The target was 50S ribosomal protein L17 from Candidatus Sungbacteria.

Target sequence: MRHRKKGRKFGRERNIRRALMKSLAVSFFTKGRIETTEAKAKELRPFVERLISFGKNPTVAHRRIIAARVSPAITNAIIRMGEKMKSRNGGYTRVIKAGPRKSDSSQRAIIEAVE

Starting antibody Fv, numbered sequentially along each chain: VH: EVQLVESGGGLIQPGGSLRLSCAASGLTSRSSHESWVRQAPGKGLEWVSVIRRGFGPYYADSVKGRFTISRDNSKNTLYLQMNSLRAEDTAVYYCARNGLHSQSWGQGTLVTVSS VL: DIQMTQSPSSLSASVGDRVTITCQASQDVYHHVNWYQQKPGKAPKLLIYDASNLHTGVPSRFSGSGSGTDFTFTISSLQPEDIATYYCQQHLGGLSTFGQGTRLEIK

The predicted pose of the binder on its target:
Amino acid sequence: MRHRKKGRKFGRERNIRRALMKSLAVSFFTKGRIETTEAKAKELRPFVERLISFGKNPTVAHRRIIAARVSPAITNAIIRMGEKMKSRNGGYTRVIKAGPRKSDSSQRAIIEAVE
Amino acid sequence: EVQLVESGGGLIQPGGSLRLSCAASGLTSRSSHESWVRQAPGKGLEWVSVIRRGFGPYYADSVKGRFTISRDNSKNTLYLQMNSLRAEDTAVYYCARNGLHSQSWGQGTLVTVSS
Amino acid sequence: DIQMTQSPSSLSASVGDRVTITCQASQDVYHHVNWYQQKPGKAPKLLIYDASNLHTGVPSRFSGSGSGTDFTFTISSLQPEDIATYYCQQHLGGLSTFGQGTRLEIK
Repeated sequence: MRHRKKGRKFGRERNIRRALMKSLAVSFFTKGRIETTEAKAKELRPFVERLISFGKNPTVAHRRIIAARVSPAITNAIIRMGEKMKSRNGGYTRVIKAGPRKSDSSQRAIIEAVE
Repeated sequence: EVQLVESGGGLIQPGGSLRLSCAASGLTSRSSHESWVRQAPGKGLEWVSVIRRGFGPYYADSVKGRFTISRDNSKNTLYLQMNSLRAEDTAVYYCARNGLHSQSWGQGTLVTVSS
Repeated sequence: DIQMTQSPSSLSASVGDRVTITCQASQDVYHHVNWYQQKPGKAPKLLIYDASNLHTGVPSRFSGSGSGTDFTFTISSLQPEDIATYYCQQHLGGLSTFGQGTRLEIK
């Protein structure tokens, strides 16, 4: 456990980050496009694209992986997106810079599915 | 500022077909998703179908196989093709359009399926 | 399908009262619940999106809270123009379900 010098705090921070990524992914698959910070959108992109890849070949094992990472309720939505994307080899999403938000000047981006 | 206008409703016999249209005007941004929602006389709201950016269409079980949602981006128009109509399809049909932070509804168009 | 159980089915209240309507989802829907107002002969109007966000132009007396399975809609001080039927909607994953509605009347 070489990276556990900050054990409980590191584990709590990792759990919070996992919950955030899960919630953002669920929002993406619910709405088709979402706005968030540029940093979060760039981090979210590989997470959601991996899920889409599992959805392209929806074996029982792949369904279980999707359900564990996001939720059972969203799994069929992800599988249907994987079916639509079946002929693609990656590049299922794009991140579009949206500039700073007026309220707090955070750099914003939109992550959306390609058509 | 976005305005949605449904058309194509009317009286039809069971087994017949109708195509509903939902024309959008005043658009200032791309939609995230667009949907059809119906309401039978004196009853509550029932979701019918959605088309989301980058996803294939989704349908309520009650209309799956009989109804088809589609979109003509050049005309900014959403369609609902309704085939094999049944008496229980009698309802006011609304279209709804979602942006990132906004939602617009049309006024509804009445479909009556009766012998 | 995810079921939305809305309570109560109807209620009467006086102007100025606090009104509370609840919805329970049959499974975790995160924050993906909307609240609508519908007046007779009109299209539904979005009041609250994603559990707690006030839609543009909606008066601040309307609010929503909750996540997961339990959701609450509140009118802090009932006004005469709030006579309507109110609906919750879950929309997780694009496959949507409405509650059965709550008819609100003024005493």

Every structure, and every gain, loss or lack of change in binding, was computed rather than measured.

## Variant 1

The sequence containing heavy G56L/Y58F and light H32F was predicted to bind far more loosely than the parent sequence, here the starting antibody. Originally, heavy Gly56 grazed target Arg80 and Lys84, heavy Tyr58 hydrogen-bonded to the backbone of target Asn76 and Ala77, and light His32 rested against target Ser27 and Thr30. The variant could not be placed reliably, so its contacts offered no explanation. It was discarded.

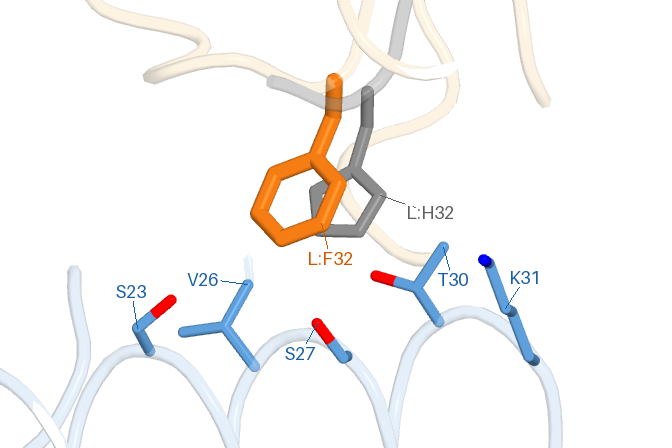
Light H32F overlaid on the parent pose near target Ser27 and Thr30, with the old side chain gray, the new one orange and target residues blue. These views use one predicted model apiece and draw its polar contacts as dashes; the text counts only contacts that most of the models share.

## Variant 2

The heavy R30G/Y58F variant bound about as well as the parent sequence in the prediction. Heavy Gly30 gave up a salt bridge to target Glu112 but also avoided the like charge of target Arg94, effects that may have cancelled. Its backbone hydrogen bond to target Arg33 survived. Heavy Phe58 lost the tyrosine's hydrogen bonds yet still lay against target Ala77 and Arg80, suggesting that the hydroxyl was dispensable. Neither mutation was kept.

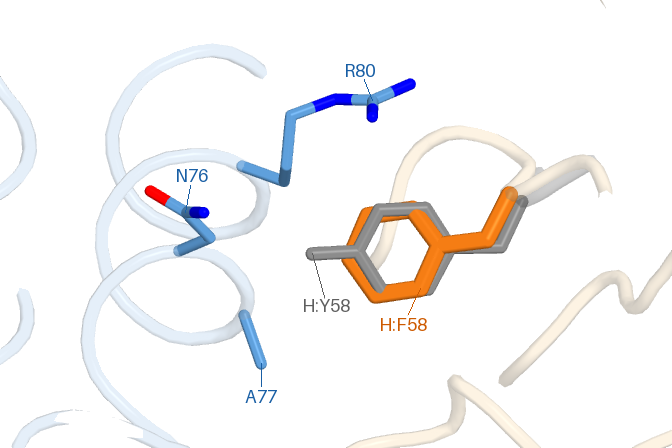
Heavy Y58F beside target Asn76, Ala77 and Arg80.

## Variant 3

Applied together, heavy R30G/G56L and light H32F were predicted to be highly detrimental to binding. They removed the salt bridge to target Glu112 and added hydrophobic bulk near target Lys84 and Thr30, but no dependable complex emerged to explain the loss. Heavy G56L and light H32F had also appeared in variant 1, though neither had been tested alone. The parent sequence stayed.

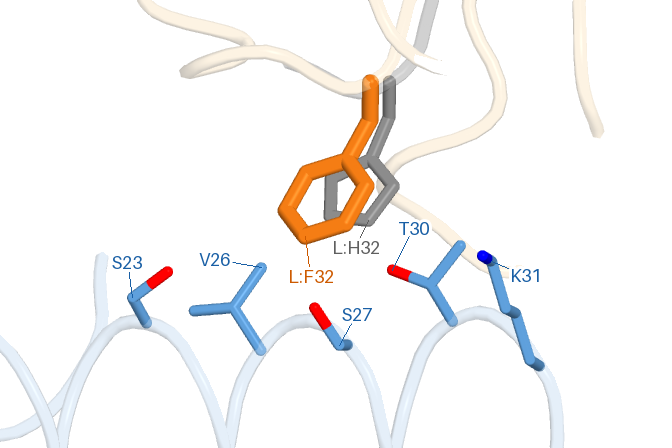
Light H32F superimposed on the parent pose near target Val26, Ser27, Thr30 and Lys31.

## Variant 4

As far as predicted binding went, heavy R30Y/F55S with light G93P was strongly detrimental and was dropped. In the parent sequence, heavy Arg30 paired with target Glu112, heavy Phe55 nestled against target Phe29, Gly32 and Met81, and the light Gly93 backbone hydrogen-bonded to target Thr30. Serine would offer little hydrophobic surface, and proline would constrain CDR-L3. Without a trustworthy pose, these remained possible causes only.

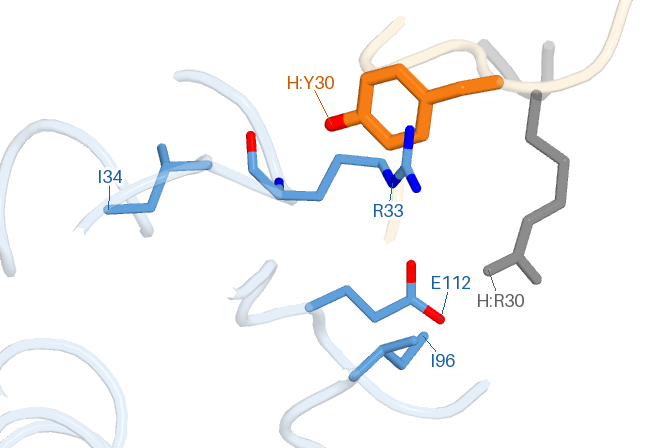
Heavy R30Y laid onto the parent pose near target Arg33, Ile34, Ile96 and Glu112.

## Variant 5

The sequence containing light H32Q/D50Y was modelled to bind with roughly unchanged tightness. Light Gln32 stayed against target Thr30 and now hydrogen-bonded to target Ser27. Light Tyr50 traded the aspartate's salt bridge with target Lys31 for a hydrogen bond to target Ser23, while light His91 settled against target Thr30. Gains and losses apparently balanced, and the parent sequence was retained.

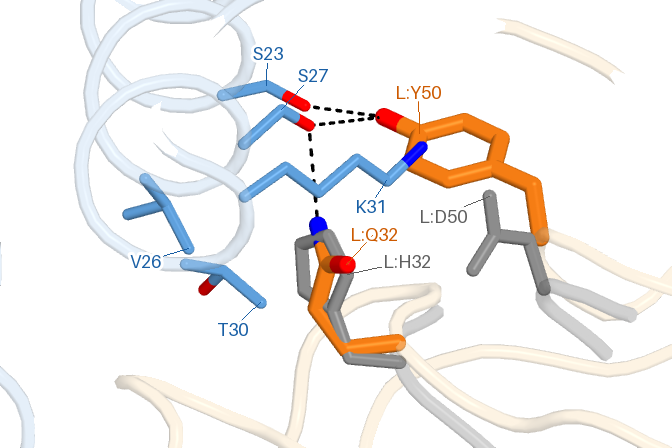
Light H32Q/D50Y with target Ser23, Ser27, Thr30 and Lys31.

## Variant 6

The variant with heavy G56L and light H91F was predicted to bind better. Where glycine had hardly reached the target, heavy Leu56 in CDR-H2 lay against the target helix at Arg80, Glu83 and Lys84. Such charged side chains have carbon-rich stems that a leucine can cover. In CDR-L3, light Phe91 turned a glancing contact with target Thr30 and Lys31 into real packing. Heavy Arg53 also gained contact with target Ala113, while heavy Phe55 left target Gly32. Filling underused space probably helped, although neither mutation could be credited separately. Both entered the parent sequence.

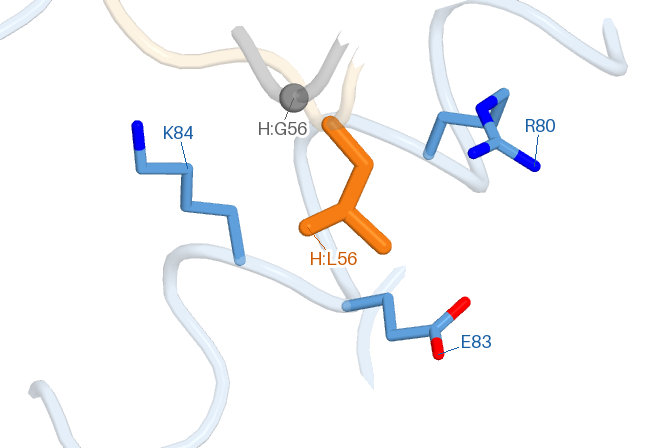
Heavy G56L beside target Arg80, Glu83 and Lys84.

## Variant 7

Applied to the new parent sequence, heavy R30S with light G93Y was predicted to be detrimental. Heavy Ser30 lost the salt bridge to target Glu112. Light Tyr93 kept the backbone bond to target Thr30 and reached target Val26, Ala73, Ile74 and Ala77, but light Leu92 lost its own contact with that isoleucine. Since removing heavy Arg30 had been tolerated in variant 2, the contacts did not clearly explain the decline. Neither mutation was carried forward.

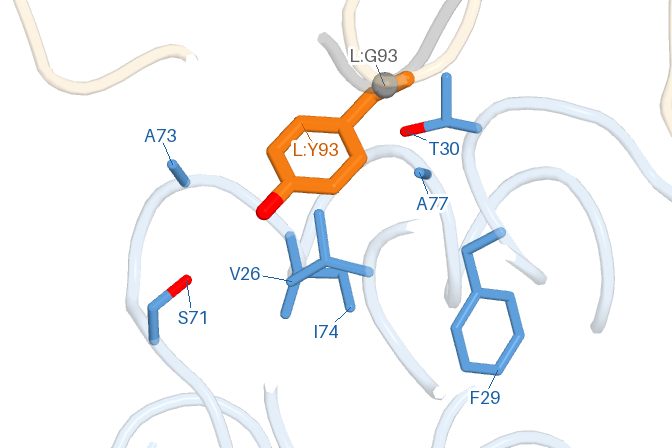
Light G93Y among target Val26, Thr30, Ala73, Ile74 and Ala77.

## Variant 8

For computed binding, light Y30R/L92R was severely detrimental and was rejected. Light Tyr30 had covered target Val26, and light Leu92 had touched target Ile74. No reliable structure resulted, but placing two positive charges against these hydrophobic residues, on an already basic protein, was a plausible cause.

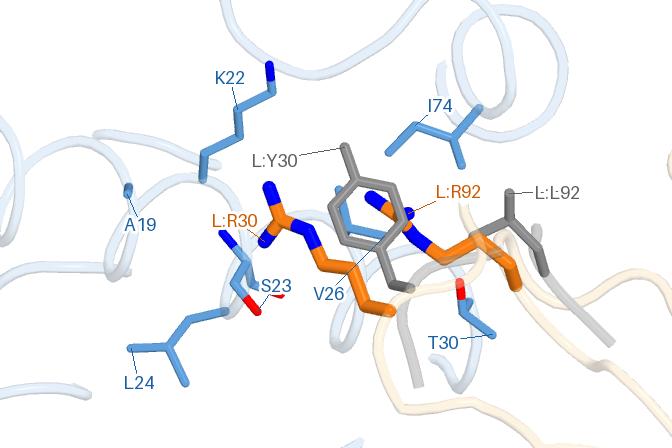
Light Y30R/L92R overlaid on the parent pose near target Lys22, Val26 and Ile74.

## Variant 9

The sequence containing heavy L56V/Y58G and light Y30W was expected to bind much more loosely, and its placement was uncertain. Valine shortened the side chain facing target Glu83 and Lys84, glycine removed the ring lying on target Ala77 and Arg80, and tryptophan enlarged the ring beside target Val26. Lost packing, crowding or both could have been responsible. The parent sequence stood.

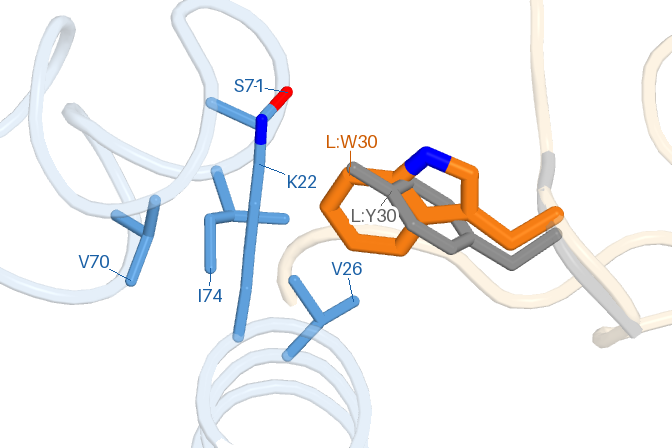
Light Y30W superimposed on the parent pose near target Val26, Val70, Ser71 and Ile74.

## Variant 10

The variant with heavy L56P and light H32F bound better in the prediction. Light His32 had contacted target Ser27 and Thr30, and the larger, less polar phenylalanine extended this to target Val26 and Lys31. Heavy Pro56 held on to target Arg80 and Lys84 but not Glu83. Hydrogen bonds formed between the heavy Phe55 backbone and target Lys84, and between light Tyr30 and target Ser71. Meanwhile, heavy Tyr58 lost its bond to target Ala77, and light Leu92 left target Ile74.

Both mutations were adopted. Light H32F had featured in variants 1 and 3, so its value probably depended on the surrounding sequence, which now included light Phe91.

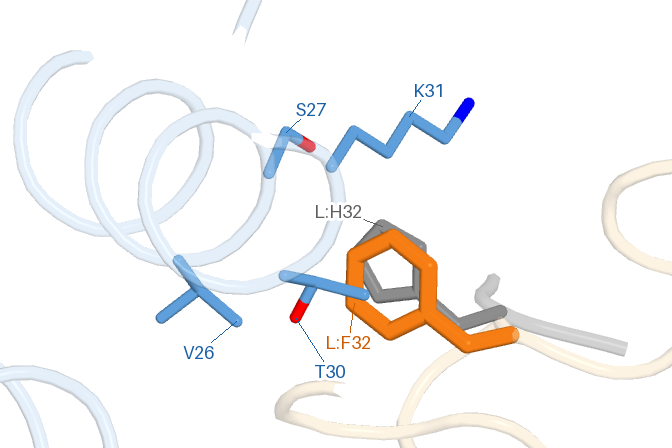
Light H32F with target Val26, Ser27, Thr30 and Lys31.

## Variant 11

Applied to this binder, heavy H33G/R52G/P56L was predicted to be beneficial. Heavy His33 had only brushed target Lys31, and heavy Arg52 had hydrogen-bonded to the backbone of target Phe29 and Thr30. Neither glycine made a lasting contact. Heavy Leu56 lay on target Glu83 and Lys84, and the backbone bonds from heavy Phe55 and Pro57 to that helix disappeared.

In exchange, heavy Arg53 reached target Gly32, and the backbones of light Gly93 and Gly94 bonded to target Arg80 and Thr30, respectively. Removing bulky side chains may have let neighboring loops settle more favorably. This variant became the parent sequence.

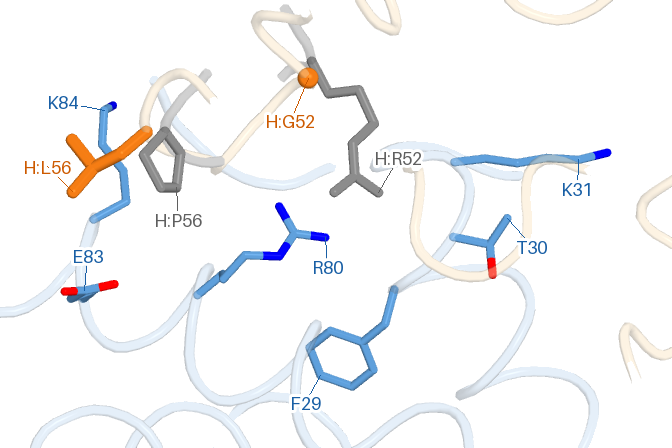
Heavy R52G/P56L with target Phe29, Thr30, Glu83 and Lys84.

## Variant 12

As far as modelled binding went, heavy L56G with light F32H/F91H was detrimental. Each mutation restored a starting residue. Heavy Gly56 replaced the leucine's packing with a backbone bond to target Lys84. Light His32 hydrogen-bonded to target Ser27 but no longer covered Val26 or Lys31, and light His91 only skimmed target Thr30 and Lys31. Heavy Phe55 also shifted from target Ala77 and Arg80 toward Lys31 and Gly32. As a group, the hydrophobic residues seemed worth more than the new hydrogen bonds, and they were kept.

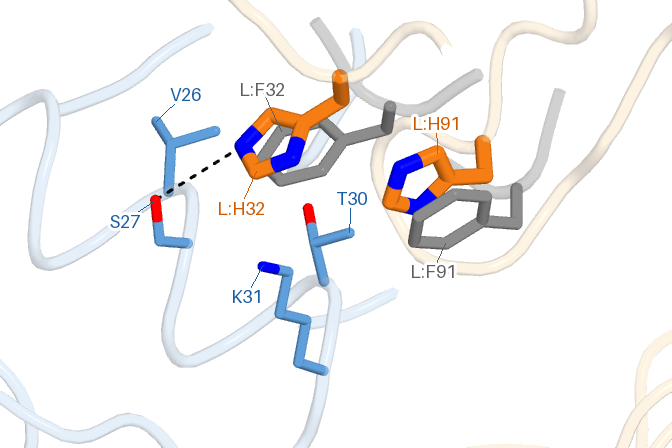
Light F32H/F91H beside target Val26, Ser27, Thr30 and Lys31.

## Variant 13

The sequence containing heavy S31T/L100H and light G94L was predicted to bind far more loosely, with no credible pose. Heavy Ser31 had made little contact, whereas heavy Leu100 had sat on the target strands at Arg33, Ile34, Glu35 and Ile110, a site that might suit polar histidine poorly. Leucine at light position 94 could also have disturbed the glycine's backbone bond to target Thr30. The variant was set aside.

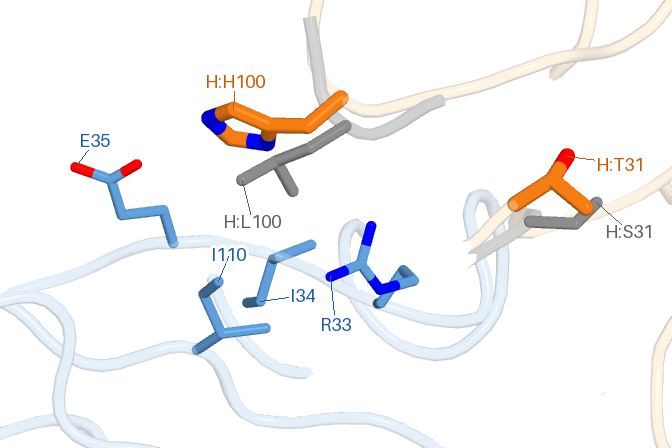
Heavy S31T/L100H laid onto the parent pose near target Arg33, Ile34, Glu35 and Ile110.

## Variant 14

The variant with heavy R53D/F55W and light L95E was computed to bind much worse and was discarded. Heavy Arg53 had formed salt bridges with target Glu112 and Glu115, so aspartate probably turned attraction into repulsion. Heavy Phe55 had fitted against target Ala77, Arg80 and Met81, and light Leu95 against the same arginine. Extra bulk or charge there might also have contributed, but the complex was too uncertain to tell.

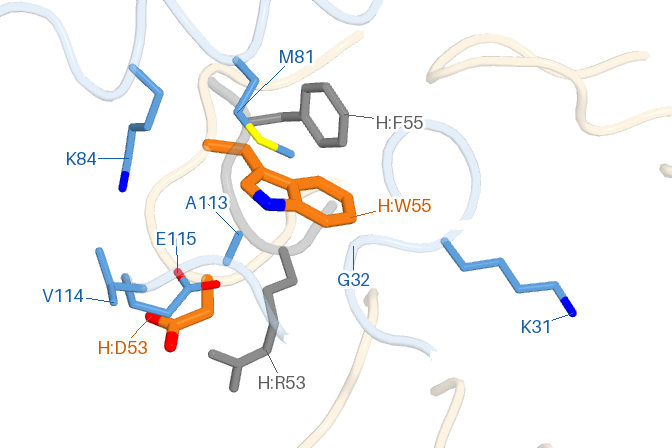
Heavy R53D/F55W overlaid on the parent pose near target Gly32, Met81, Ala113 and Glu115.

## Variant 15

Applied to the parent sequence, heavy F55Y/H101N was predicted to be highly detrimental. Tyrosine added a hydroxyl to the ring beside target Ala77 and Met81, where burying a polar group could be costly. The shorter asparagine might have missed the hydrogen bond that heavy His101 made to target Glu35. No convincing pose distinguished these explanations, and neither mutation was kept.

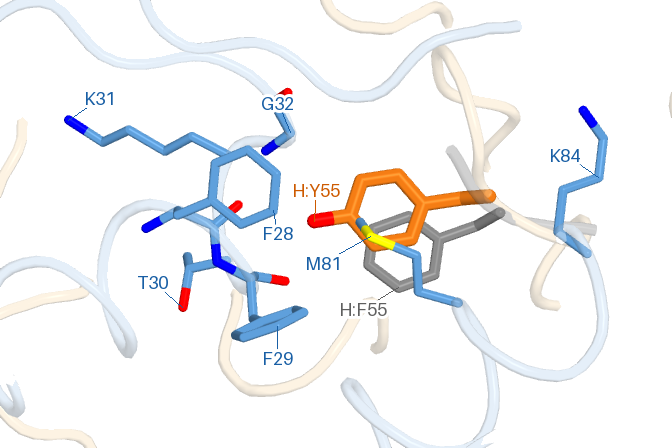
Heavy F55Y superimposed on the parent pose near target Phe29, Gly32, Met81 and Lys84.

## What the predictions favored

The best design was variant 11, carrying heavy H33G/R52G/G56L and light H32F/H91F. It had a confidently modelled interface and was predicted to bind far better than the start.

Its sequence was: VH: EVQLVESGGGLIQPGGSLRLSCAASGLTSRSSGESWVRQAPGKGLEWVSVIGRGFLPYYADSVKGRFTISRDNSKNTLYLQMNSLRAEDTAVYYCARNGLHSQSWGQGTLVTVSS VL: DIQMTQSPSSLSASVGDRVTITCQASQDVYHFVNWYQQKPGKAPKLLIYDASNLHTGVPSRFSGSGSGTDFTFTISSLQPEDIATYYCQQFLGGLSTFGQGTRLEIK

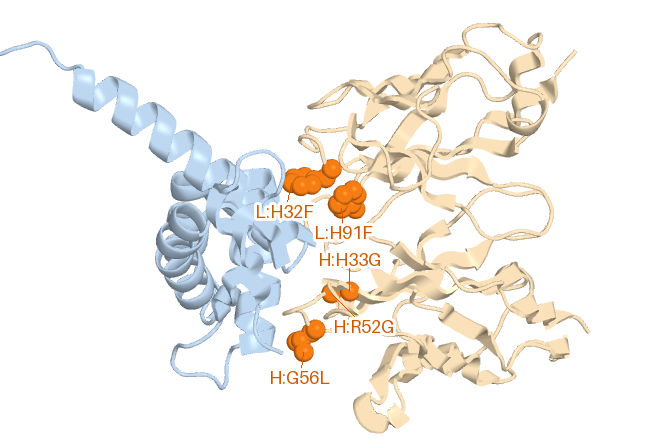
The final complex, with the target pale blue, the binder pale orange and side chains that differ from the start as orange spheres.

The predictions favored hydrophobic packing on the target helices: phenylalanines at light 32 and 91 around target Thr30 and Lys31, and leucine or proline at heavy 56 beside target Lys84. Glycines at heavy 33 and 52 suited that setting. All of these gains came in combinations, and heavy Leu56 with light Phe32 fared poorly in other backgrounds.

The interface also rested on positively charged heavy Arg53 at target Glu112 and Glu115, nonpolar heavy Phe55 and Leu100, hydrogen-bonding heavy His101 and aromatic light Tyr30. Heavy Arg30, the heavy Tyr58 hydroxyl and light Asp50 appeared more replaceable. Although no mutation was tested alone, the predictions argued against reversing the charge at heavy 53, adding polarity at heavy 55 or 100, placing arginines near target Val26 and Ile74, and replacing light Gly93 or Gly94 with bulky or rigid residues.